The target was the MATH domain of At3g58340, a MATH domain and coiled-coil domain-containing protein from Arabidopsis thaliana.

Target sequence: DKKFCWEIKNFSSLNSERCHSVPVVIGDCKWRLVAFPKGYKADYLSLYLEVADFKSLPSGWRRYVKFRACIVNQLSQELSVQQETQRWFDQNAPGWGFENMLLLTELNAKDGGFLVNGQVMIVAEV

The site lay across several strands and their adjoining loops. On the target, Gly95, Trp96 and Gly97 offered exposed backbone and an aromatic ring, while Phe36, Tyr40, Ser46 and Tyr48 formed a neighbouring patch. Charged residues, including Glu17, Arg18, Glu50, Arg87 and Glu99, lay around them. The binder was a 64-residue minibinder.

Starting sequence: SKEIIKELMKIIRKLMGIIEAYYSEDNKEPLKKGERPLTYFEEMRELQKALDILEELLEEEEEN

Co-folded model of the target and the binder:
Amino acid sequence: DKKFCWEIKNFSSLNSERCHSVPVVIGDCKWRLVAFPKGYKADYLSLYLEVADFKSLPSGWRRYVKFRACIVNQLSQELSVQQETQRWFDQNAPGWGFENMLLLTELNAKDGGFLVNGQVMIVAEV
Amino acid sequence: SKEIIKELMKIIRKLMGIIEAYYSEDNKEPLKKGERPLTYFEEMRELQKALDILEELLEEEEEN
């Protein structure tokens, strides 16, 4: 298991496009987190794990991965939001994740603990 | 024209419904709530972007 942290700085300044973490080497390939700060309809933060260089992997590649993601509550850790999935990643589905990771009204709540100093903190375990 | 824009929007909404049904039916393994392939999410986002553009164009047509 590998655990890594992604601090998304200046979160409120992001448009509605995707953003991604620096890739992390786990096993024989690179993985990254992909976030959509305003999700699909500006209602949720959506968060995914993706094989960063999947197009350069050999045809027929497959990886069975347990992915656990946590949106950290920076004021009270027990309020953190966590989800997990275990899926085959392959050329047809090189990324998996959570469309409804955290409701934006909760994320943006003043003194709610998820957005602190313009930053959102995500911890992933692969 | 305004009518063409409305028909395109209707087609896009129909496609979004087809995509939703495909991923719901094809995923016989239990999906946890909100769990989706990134491809599903990106496809739906692109269709939503197209709808937003068409809605803007429709508003421009109605202003003229």

A loop and a short strand joined the binder's two helices. Its Gly34, Arg36 and Leu38 made backbone hydrogen bonds with target Glu99, Gly97 and Gly95, respectively, and its Leu31 and Pro37 rested against target Trp96. The second helix placed Leu38, Phe41, Met44 and Arg45 over the aromatic patch.

Each step mutated the incumbent, the best design so far, and was compared with it. All structures and outcomes here were computed predictions of the interface, and none was measured in a laboratory.

The first step, asparagine 64 to glutamine, left the ranking about the same and was not kept. Neither amide made a lasting target contact from the binder's C terminus. Elsewhere, the binder gained hydrogen bonds to target Arg87 and Tyr64 and lost salt bridges to Glu17, shifts with no evident link to the mutation.

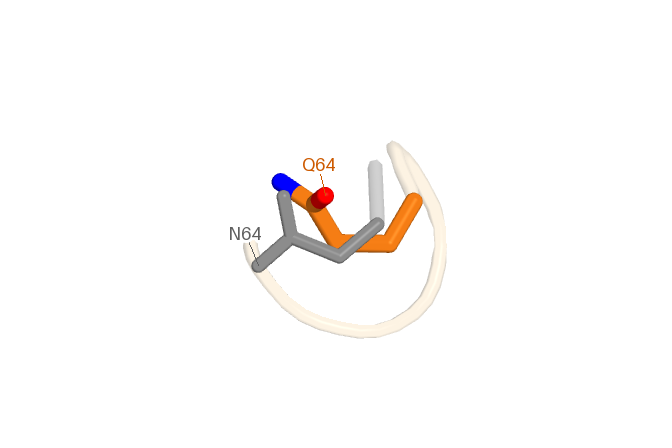
Asparagine 64 to glutamine, with the old side chain gray and the new one orange; target residues, blue in close-ups, were too distant to draw. In every panel, a dashed line is a polar contact in that particular model; the description keeps to bonds found in a majority of the models.

Mutating proline 37 to leucine made the design rank worse. Proline had lain against target Trp96 from the short strand, whereas the mutant could not be placed reliably. Its compact ring may have supplied both a close fit and a useful restraint on the backbone.

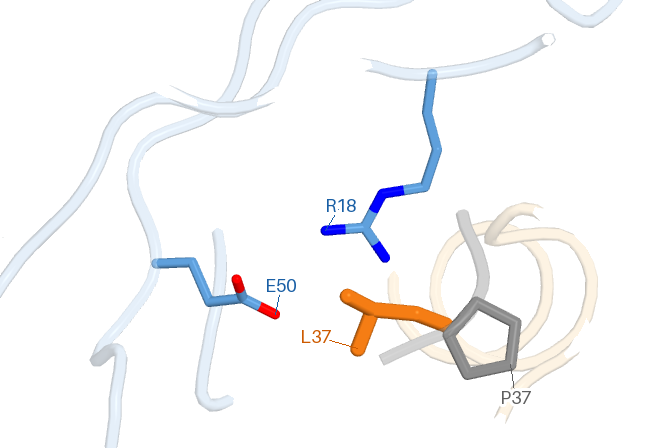
Proline 37 to leucine, with the old binder overlaid on the new pose and target Arg18 and Glu50 shown.

With phenylalanine 41 to asparagine, predicted affinity fell. The phenyl ring had touched target Phe36, Gly39, Tyr40, Ser46, Tyr48 and Glu99. No dependable pose emerged for the mutant, but asparagine was plausibly too short to span that patch.

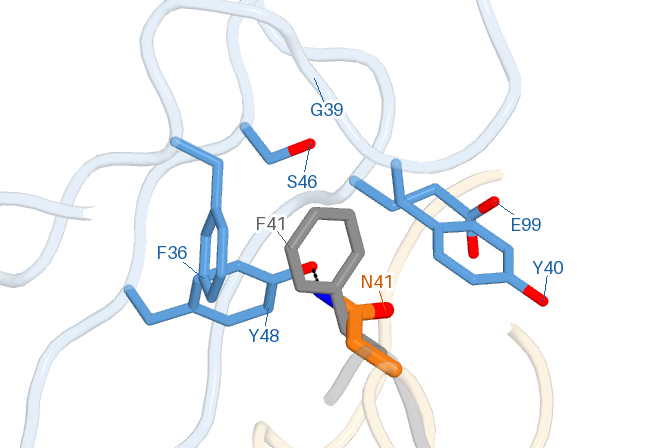
Phenylalanine 41 to asparagine among target Phe36, Tyr40, Ser46 and Tyr48.

Changing the binder's tyrosine 40 to phenylalanine made no appreciable difference, and the incumbent stayed. This second-helix tyrosine had only grazed target Glu99, suggesting that its hydroxyl contributed little, although the mutant's placement was uncertain.

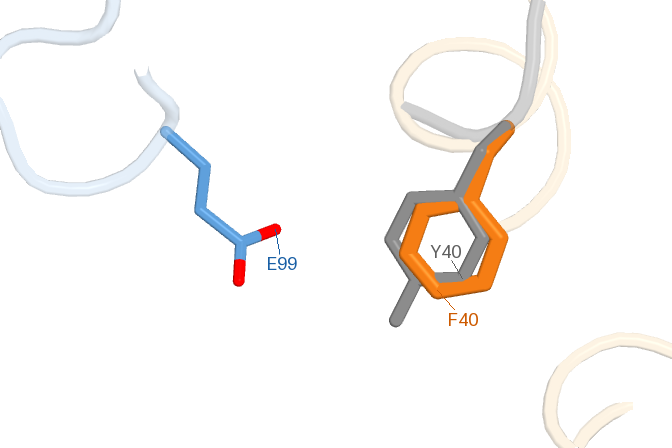
Binder tyrosine 40 to phenylalanine beside target Glu99.

The modelled interaction got weaker on mutating leucine 38 to phenylalanine. At the start of the second helix, leucine had fitted against target Phe36, Tyr48, Glu50 and Gly95 while bonding to the Gly95 backbone. A larger, rigid ring may have upset this arrangement, though there was no trustworthy pose to confirm it.

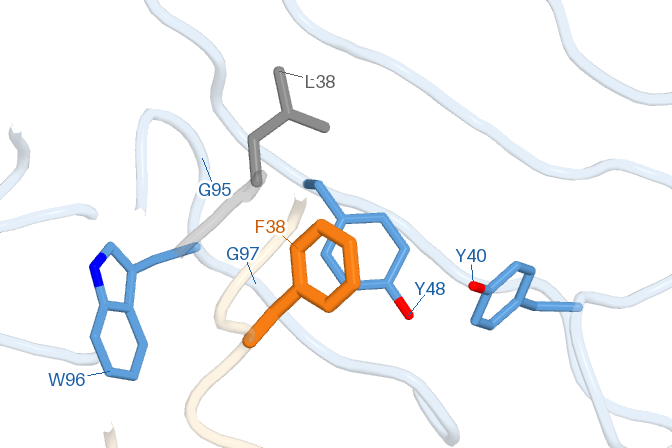
Leucine 38 to phenylalanine, overlaid on the new pose near target Tyr40, Tyr48, Gly95 and Trp96.

Arginine 36 to asparagine ranked worse. The original strand residue had paired its backbone with target Gly97, and the mutant had no well-defined position on the target. Asparagine has the same backbone groups but generally favors strands less, which may have made the pairing harder to maintain.

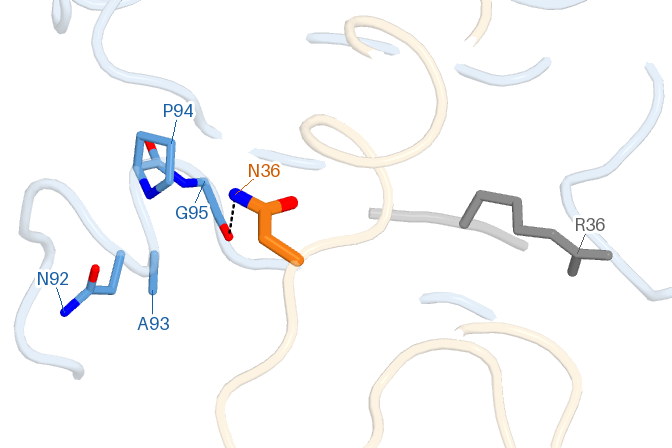
Arginine 36 to asparagine, overlaid on the new pose near target Asn92, Ala93, Pro94 and Gly95.

Predicted affinity held roughly level for leucine 31 to phenylalanine, which was not adopted. Leucine had reached from the loop to target Trp96. Another hydrophobic side chain might have served equally well, but the pose was too uncertain to establish any ring stacking.

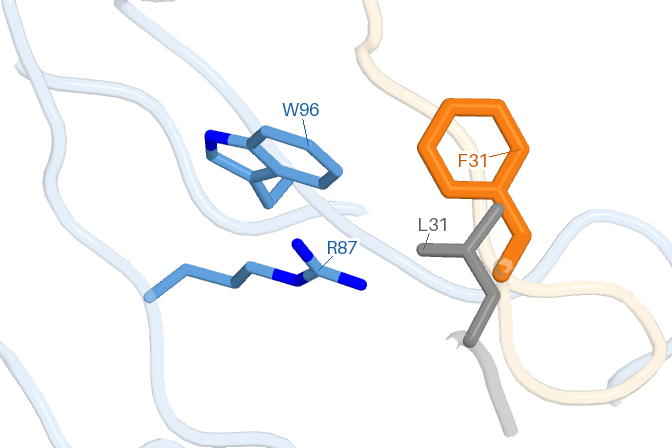
Leucine 31 to phenylalanine with target Arg87 and Trp96.

Glycine 34 to phenylalanine ranked alongside the incumbent and was set aside. The loop glycine had shared a backbone hydrogen bond with target Glu99. With the mutant's placement unresolved, the contacts could not explain why so much added bulk mattered so little.

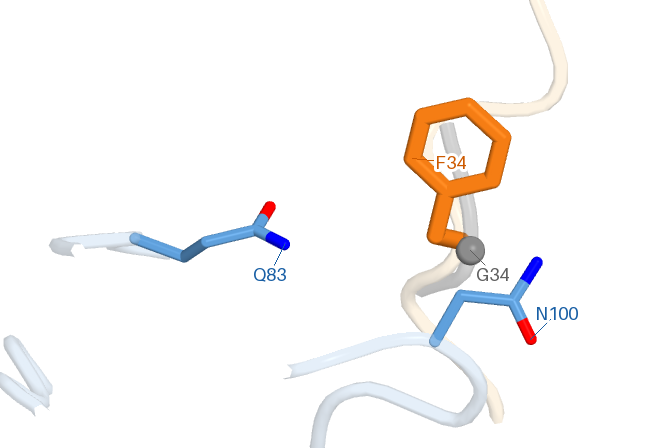
Glycine 34 to phenylalanine with target Gln83 and Asn100.

The next step combined proline 37 to valine, methionine 44 to threonine and arginine 45 to tyrosine, and predicted affinity fell. Binder Pro37 had contacted target Trp96, Met44 had touched target Tyr40, and Arg45 had joined aromatic packing with a salt bridge to target Glu17. The mutant gave no reliable pose, and the loss could not be assigned to one mutation.

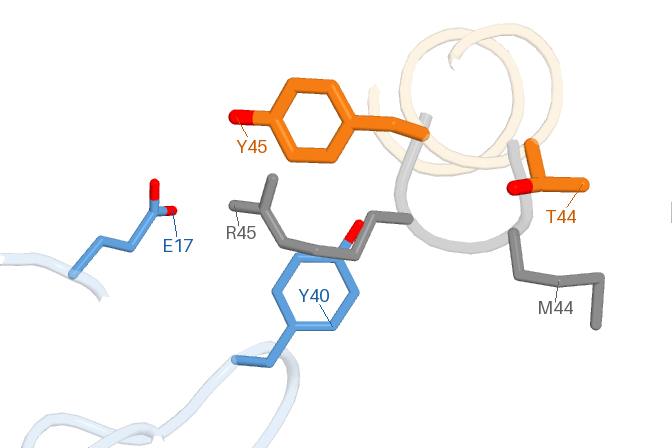
Arginine 45 to tyrosine and methionine 44 to threonine, overlaid on the new pose near target Glu17 and Tyr40.

Methionine 16 to phenylalanine left the modelled interaction essentially unchanged. From the first helix, either side chain merely brushed target Tyr40, so the ring found little to engage. The salt bridge from binder Arg45 to target Glu17 also disappeared, and the mutation was not retained.

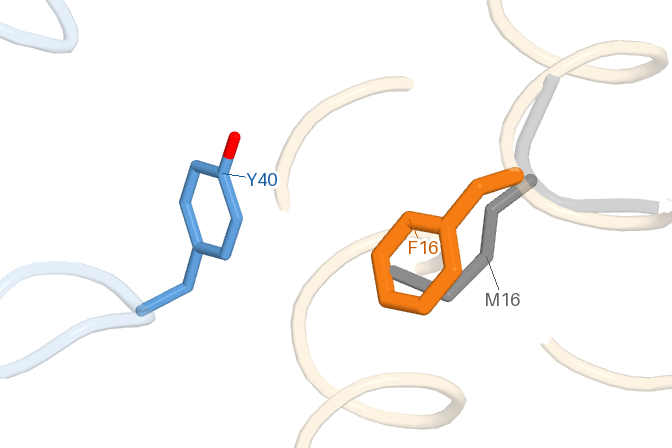
Methionine 16 to phenylalanine beside target Tyr40.

Together, proline 37 to valine, phenylalanine 41 to leucine and glutamate 42 to leucine ranked worse, leaving the starting design as incumbent. They replaced residues that had met target Trp96, the aromatic patch and Arg18, respectively. Disturbed packing was a plausible cause, but the mutant's pose was doubtful and the effects could not be separated.

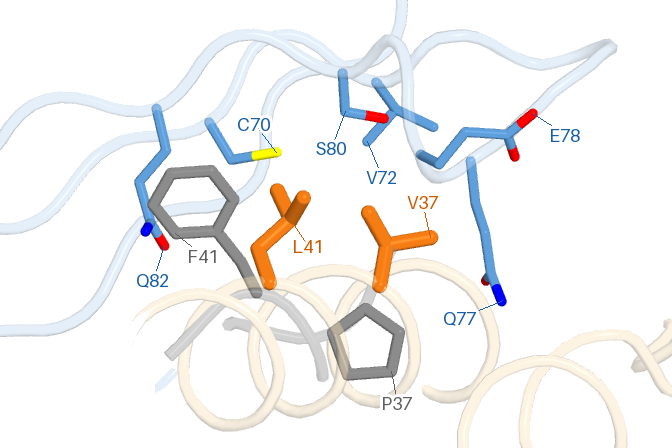
Phenylalanine 41 to leucine and proline 37 to valine, overlaid on the new pose near target Cys70, Val72, Gln77 and Glu78.

Glycine 17 to aspartate, threonine 39 to glutamine, tyrosine 40 to phenylalanine and phenylalanine 41 to glutamate came next, and predicted affinity rose sharply. All four entered the incumbent. Binder Glu41 still lay against target Phe36, Tyr40 and Tyr48, but added hydrogen bonds to Ser46, Tyr48 and the Tyr40 backbone. Its methylene groups apparently preserved packing while its carboxylate reached donors that phenylalanine could not satisfy and the shorter asparagine may have missed.

Binder Phe40 now packed against target Tyr40, and binder Arg45 bonded to the backbone of target Lys38. The new Asp17 made no persistent contact, and Gln39 only skimmed target Asn92. Since the mutation at binder position 40 had been neutral alone, Glu41 was an attractive explanation, but no variant isolated its contribution.

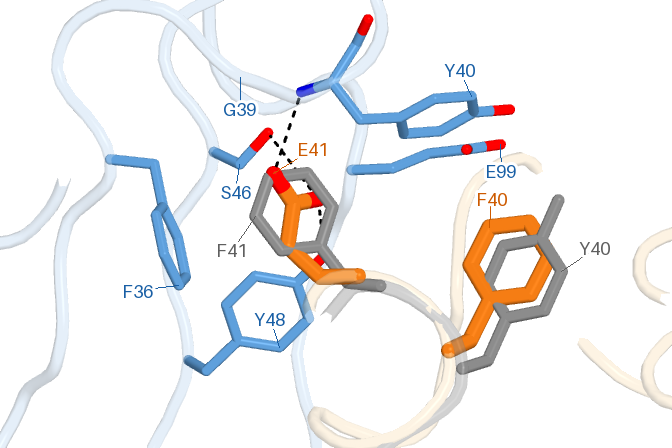
Binder phenylalanine 41 to glutamate and tyrosine 40 to phenylalanine among target Phe36, Tyr40, Ser46 and Tyr48.

Asparagine 27 to tyrosine ranked slightly better and was carried forward. The loop asparagine had scarcely reached target Arg87, whereas tyrosine settled against target Trp96. Extra cover for that broad indole ring probably accounted for the small gain.

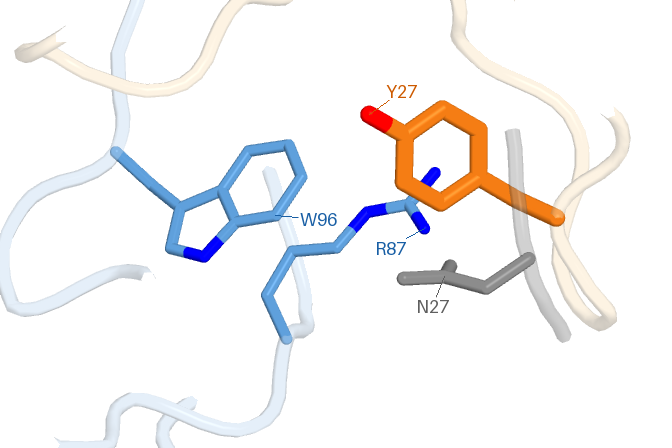
Asparagine 27 to tyrosine with target Arg87 and Trp96.

On its own, arginine 45 to tyrosine left predicted affinity about where it was, and the incumbent stood. Tyrosine kept the packing against target Phe36 and Tyr40 and extended it to Ser16, Glu17 and Gly39. It exchanged a hydrogen bond to the target's Lys38 backbone for bonds to Ser16 and the Glu17 backbone. Among other shifts, binder Lys28 approached the similarly charged target Arg62, so gains and costs may have cancelled.

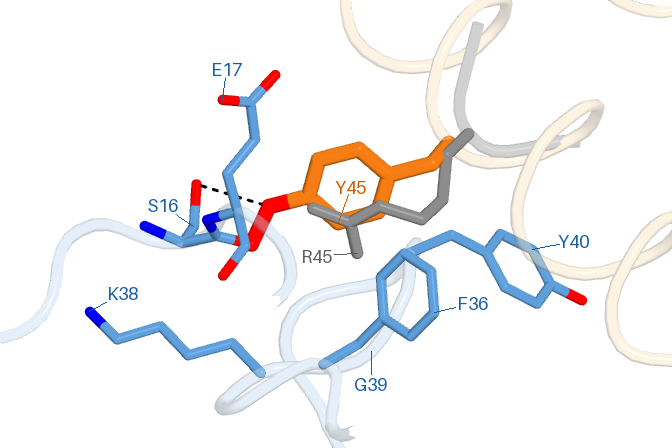
Arginine 45 to tyrosine among target Ser16, Glu17, Phe36, Lys38 and Tyr40.

When arginine 45 to tyrosine was combined with aspartate 52 to asparagine and glutamate 61 to leucine, the modelled interaction got slightly stronger, and all three were kept. Binder Tyr45 again traded the bond to target Lys38 for one to the Ser16 backbone. Positions 52 and 61, farther along the second helix, had no stable target contact before or after. Binder Glu42 came near target Glu50, and binder Glu29 lost a hydrogen bond to target Tyr64. Removing two negative charges may have helped, but the contacts did not explain the gain.

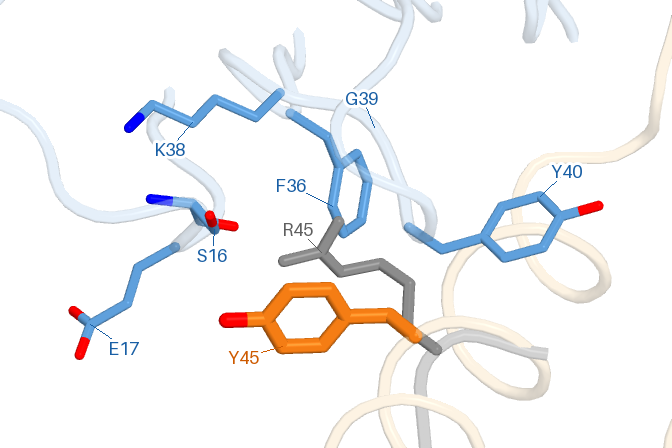
Arginine 45 to tyrosine with target Ser16, Glu17, Phe36, Lys38, Gly39 and Tyr40.

A step comprising phenylalanine 40 to histidine, glutamate 41 to valine and methionine 44 to threonine ranked far worse. Binder Val41 still touched the aromatic patch but could not hydrogen bond to target Ser46, Tyr48 or the Tyr40 backbone. Binder His40 made only glancing contact with target Tyr40, although Thr44 gained a hydrogen bond to it. The result supported a role for the glutamate's polar contacts, without separating it from the other mutations.

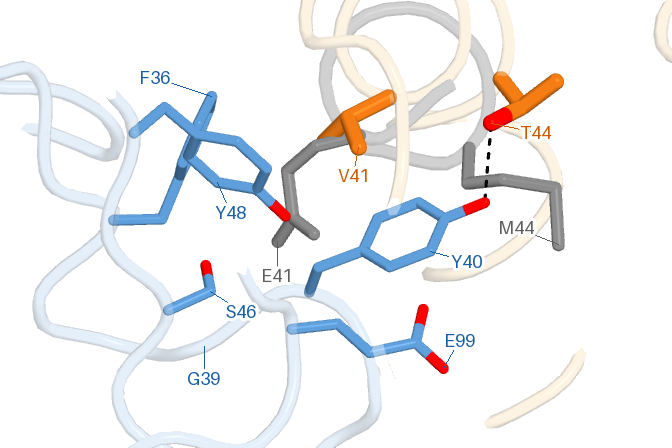
Glutamate 41 to valine and methionine 44 to threonine among target Phe36, Tyr40, Ser46 and Tyr48.

With proline 37 to isoleucine, predicted affinity fell steeply. Proline had nestled against target Trp96, and the mutant could no longer be positioned with confidence. Isoleucine is hydrophobic and usually suits strands, so those properties alone seemed insufficient here.

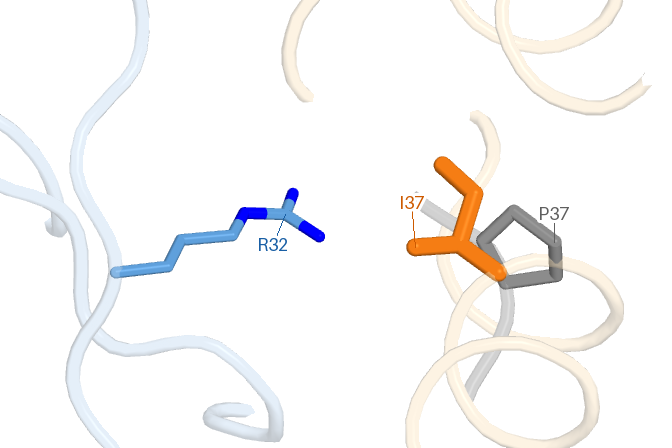
Proline 37 to isoleucine, overlaid on the new pose near target Arg32.

Glutamate 42 to isoleucine ranked better and joined the incumbent. On the second helix, glutamate had formed a salt bridge with target Arg18 but also sat near the negative charge of target Glu50. Isoleucine packed against Arg18 instead, while binder Tyr45 lost contact with target Phe36. Relief from repulsion, together with nonpolar packing, apparently outweighed the lost salt bridge.

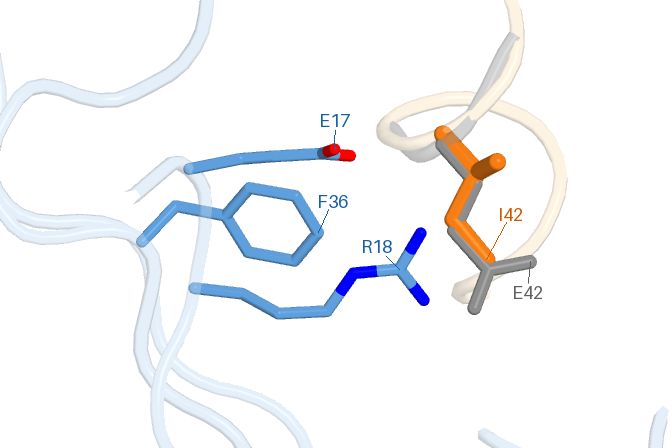
Glutamate 42 to isoleucine with target Glu17, Arg18 and Phe36.

Proline 37 to leucine, repeated on this incumbent, weakened the modelled interaction and was dropped. Leucine touched target Ala93 as well as Trp96, and the binder gained contacts with target Arg87 and Phe36. However, binder Tyr27, Lys32 and Glu35 lost their respective contacts with target Trp96, Glu84 and Phe98. Proline may therefore have helped to organize the surrounding loop and strand.

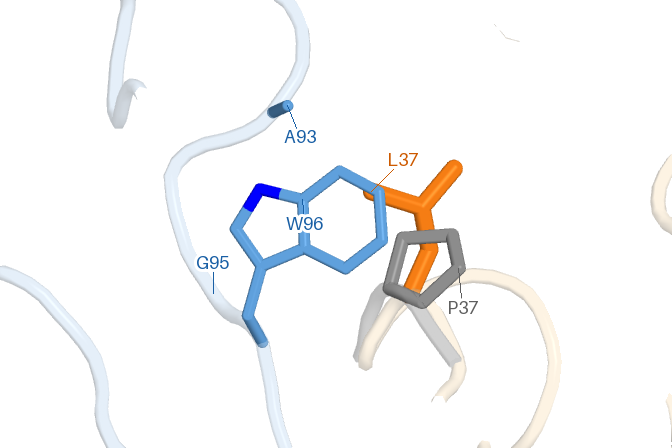
Proline 37 to leucine with target Ala93, Gly95 and Trp96.

The best design was thus the incumbent formed by glutamate 42 to isoleucine, and it ranked far better than the start. It carried Asp17, Tyr27, Gln39, Phe40, Glu41, Ile42, Tyr45, Asn52 and Leu61, and its interface was predicted with confidence.

Final sequence: SKEIIKELMKIIRKLMDIIEAYYSEDYKEPLKKGERPLQFEIEMYELQKALNILEELLEELEEN

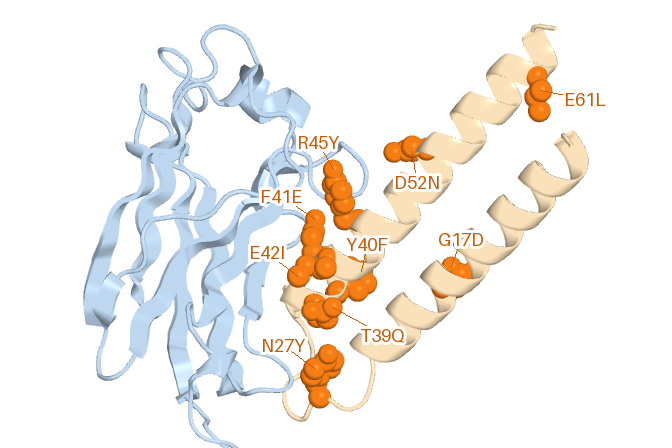
The whole final complex, with the target pale blue, the binder pale orange and side chains that differ from the start as orange spheres.

Overall, the predictions favored a binder that paired its backbone with target Gly95, Gly97 and Glu99, supported by binder Glu35 against target Thr85 and Arg87. In that segment they preferred arginine to asparagine at 36, leucine to phenylalanine at 38, and proline to every replacement tried at 37. Binder Tyr27, Leu31 and Pro37 supplied the aromatic and nonpolar cover for target Trp96.

On the binder's second helix, the favored arrangement had glutamate at 41, long enough to pack in the aromatic patch and able to accept hydrogen bonds there. Around it, the large side chains of Phe40, Met44 and Tyr45 met target Tyr40, and uncharged Ile42 met target Arg18. The predictions argued against replacing binder Pro37, enlarging Leu38, putting a short or aliphatic side chain at 41, or leaving a negative charge at 42 beside target Glu50.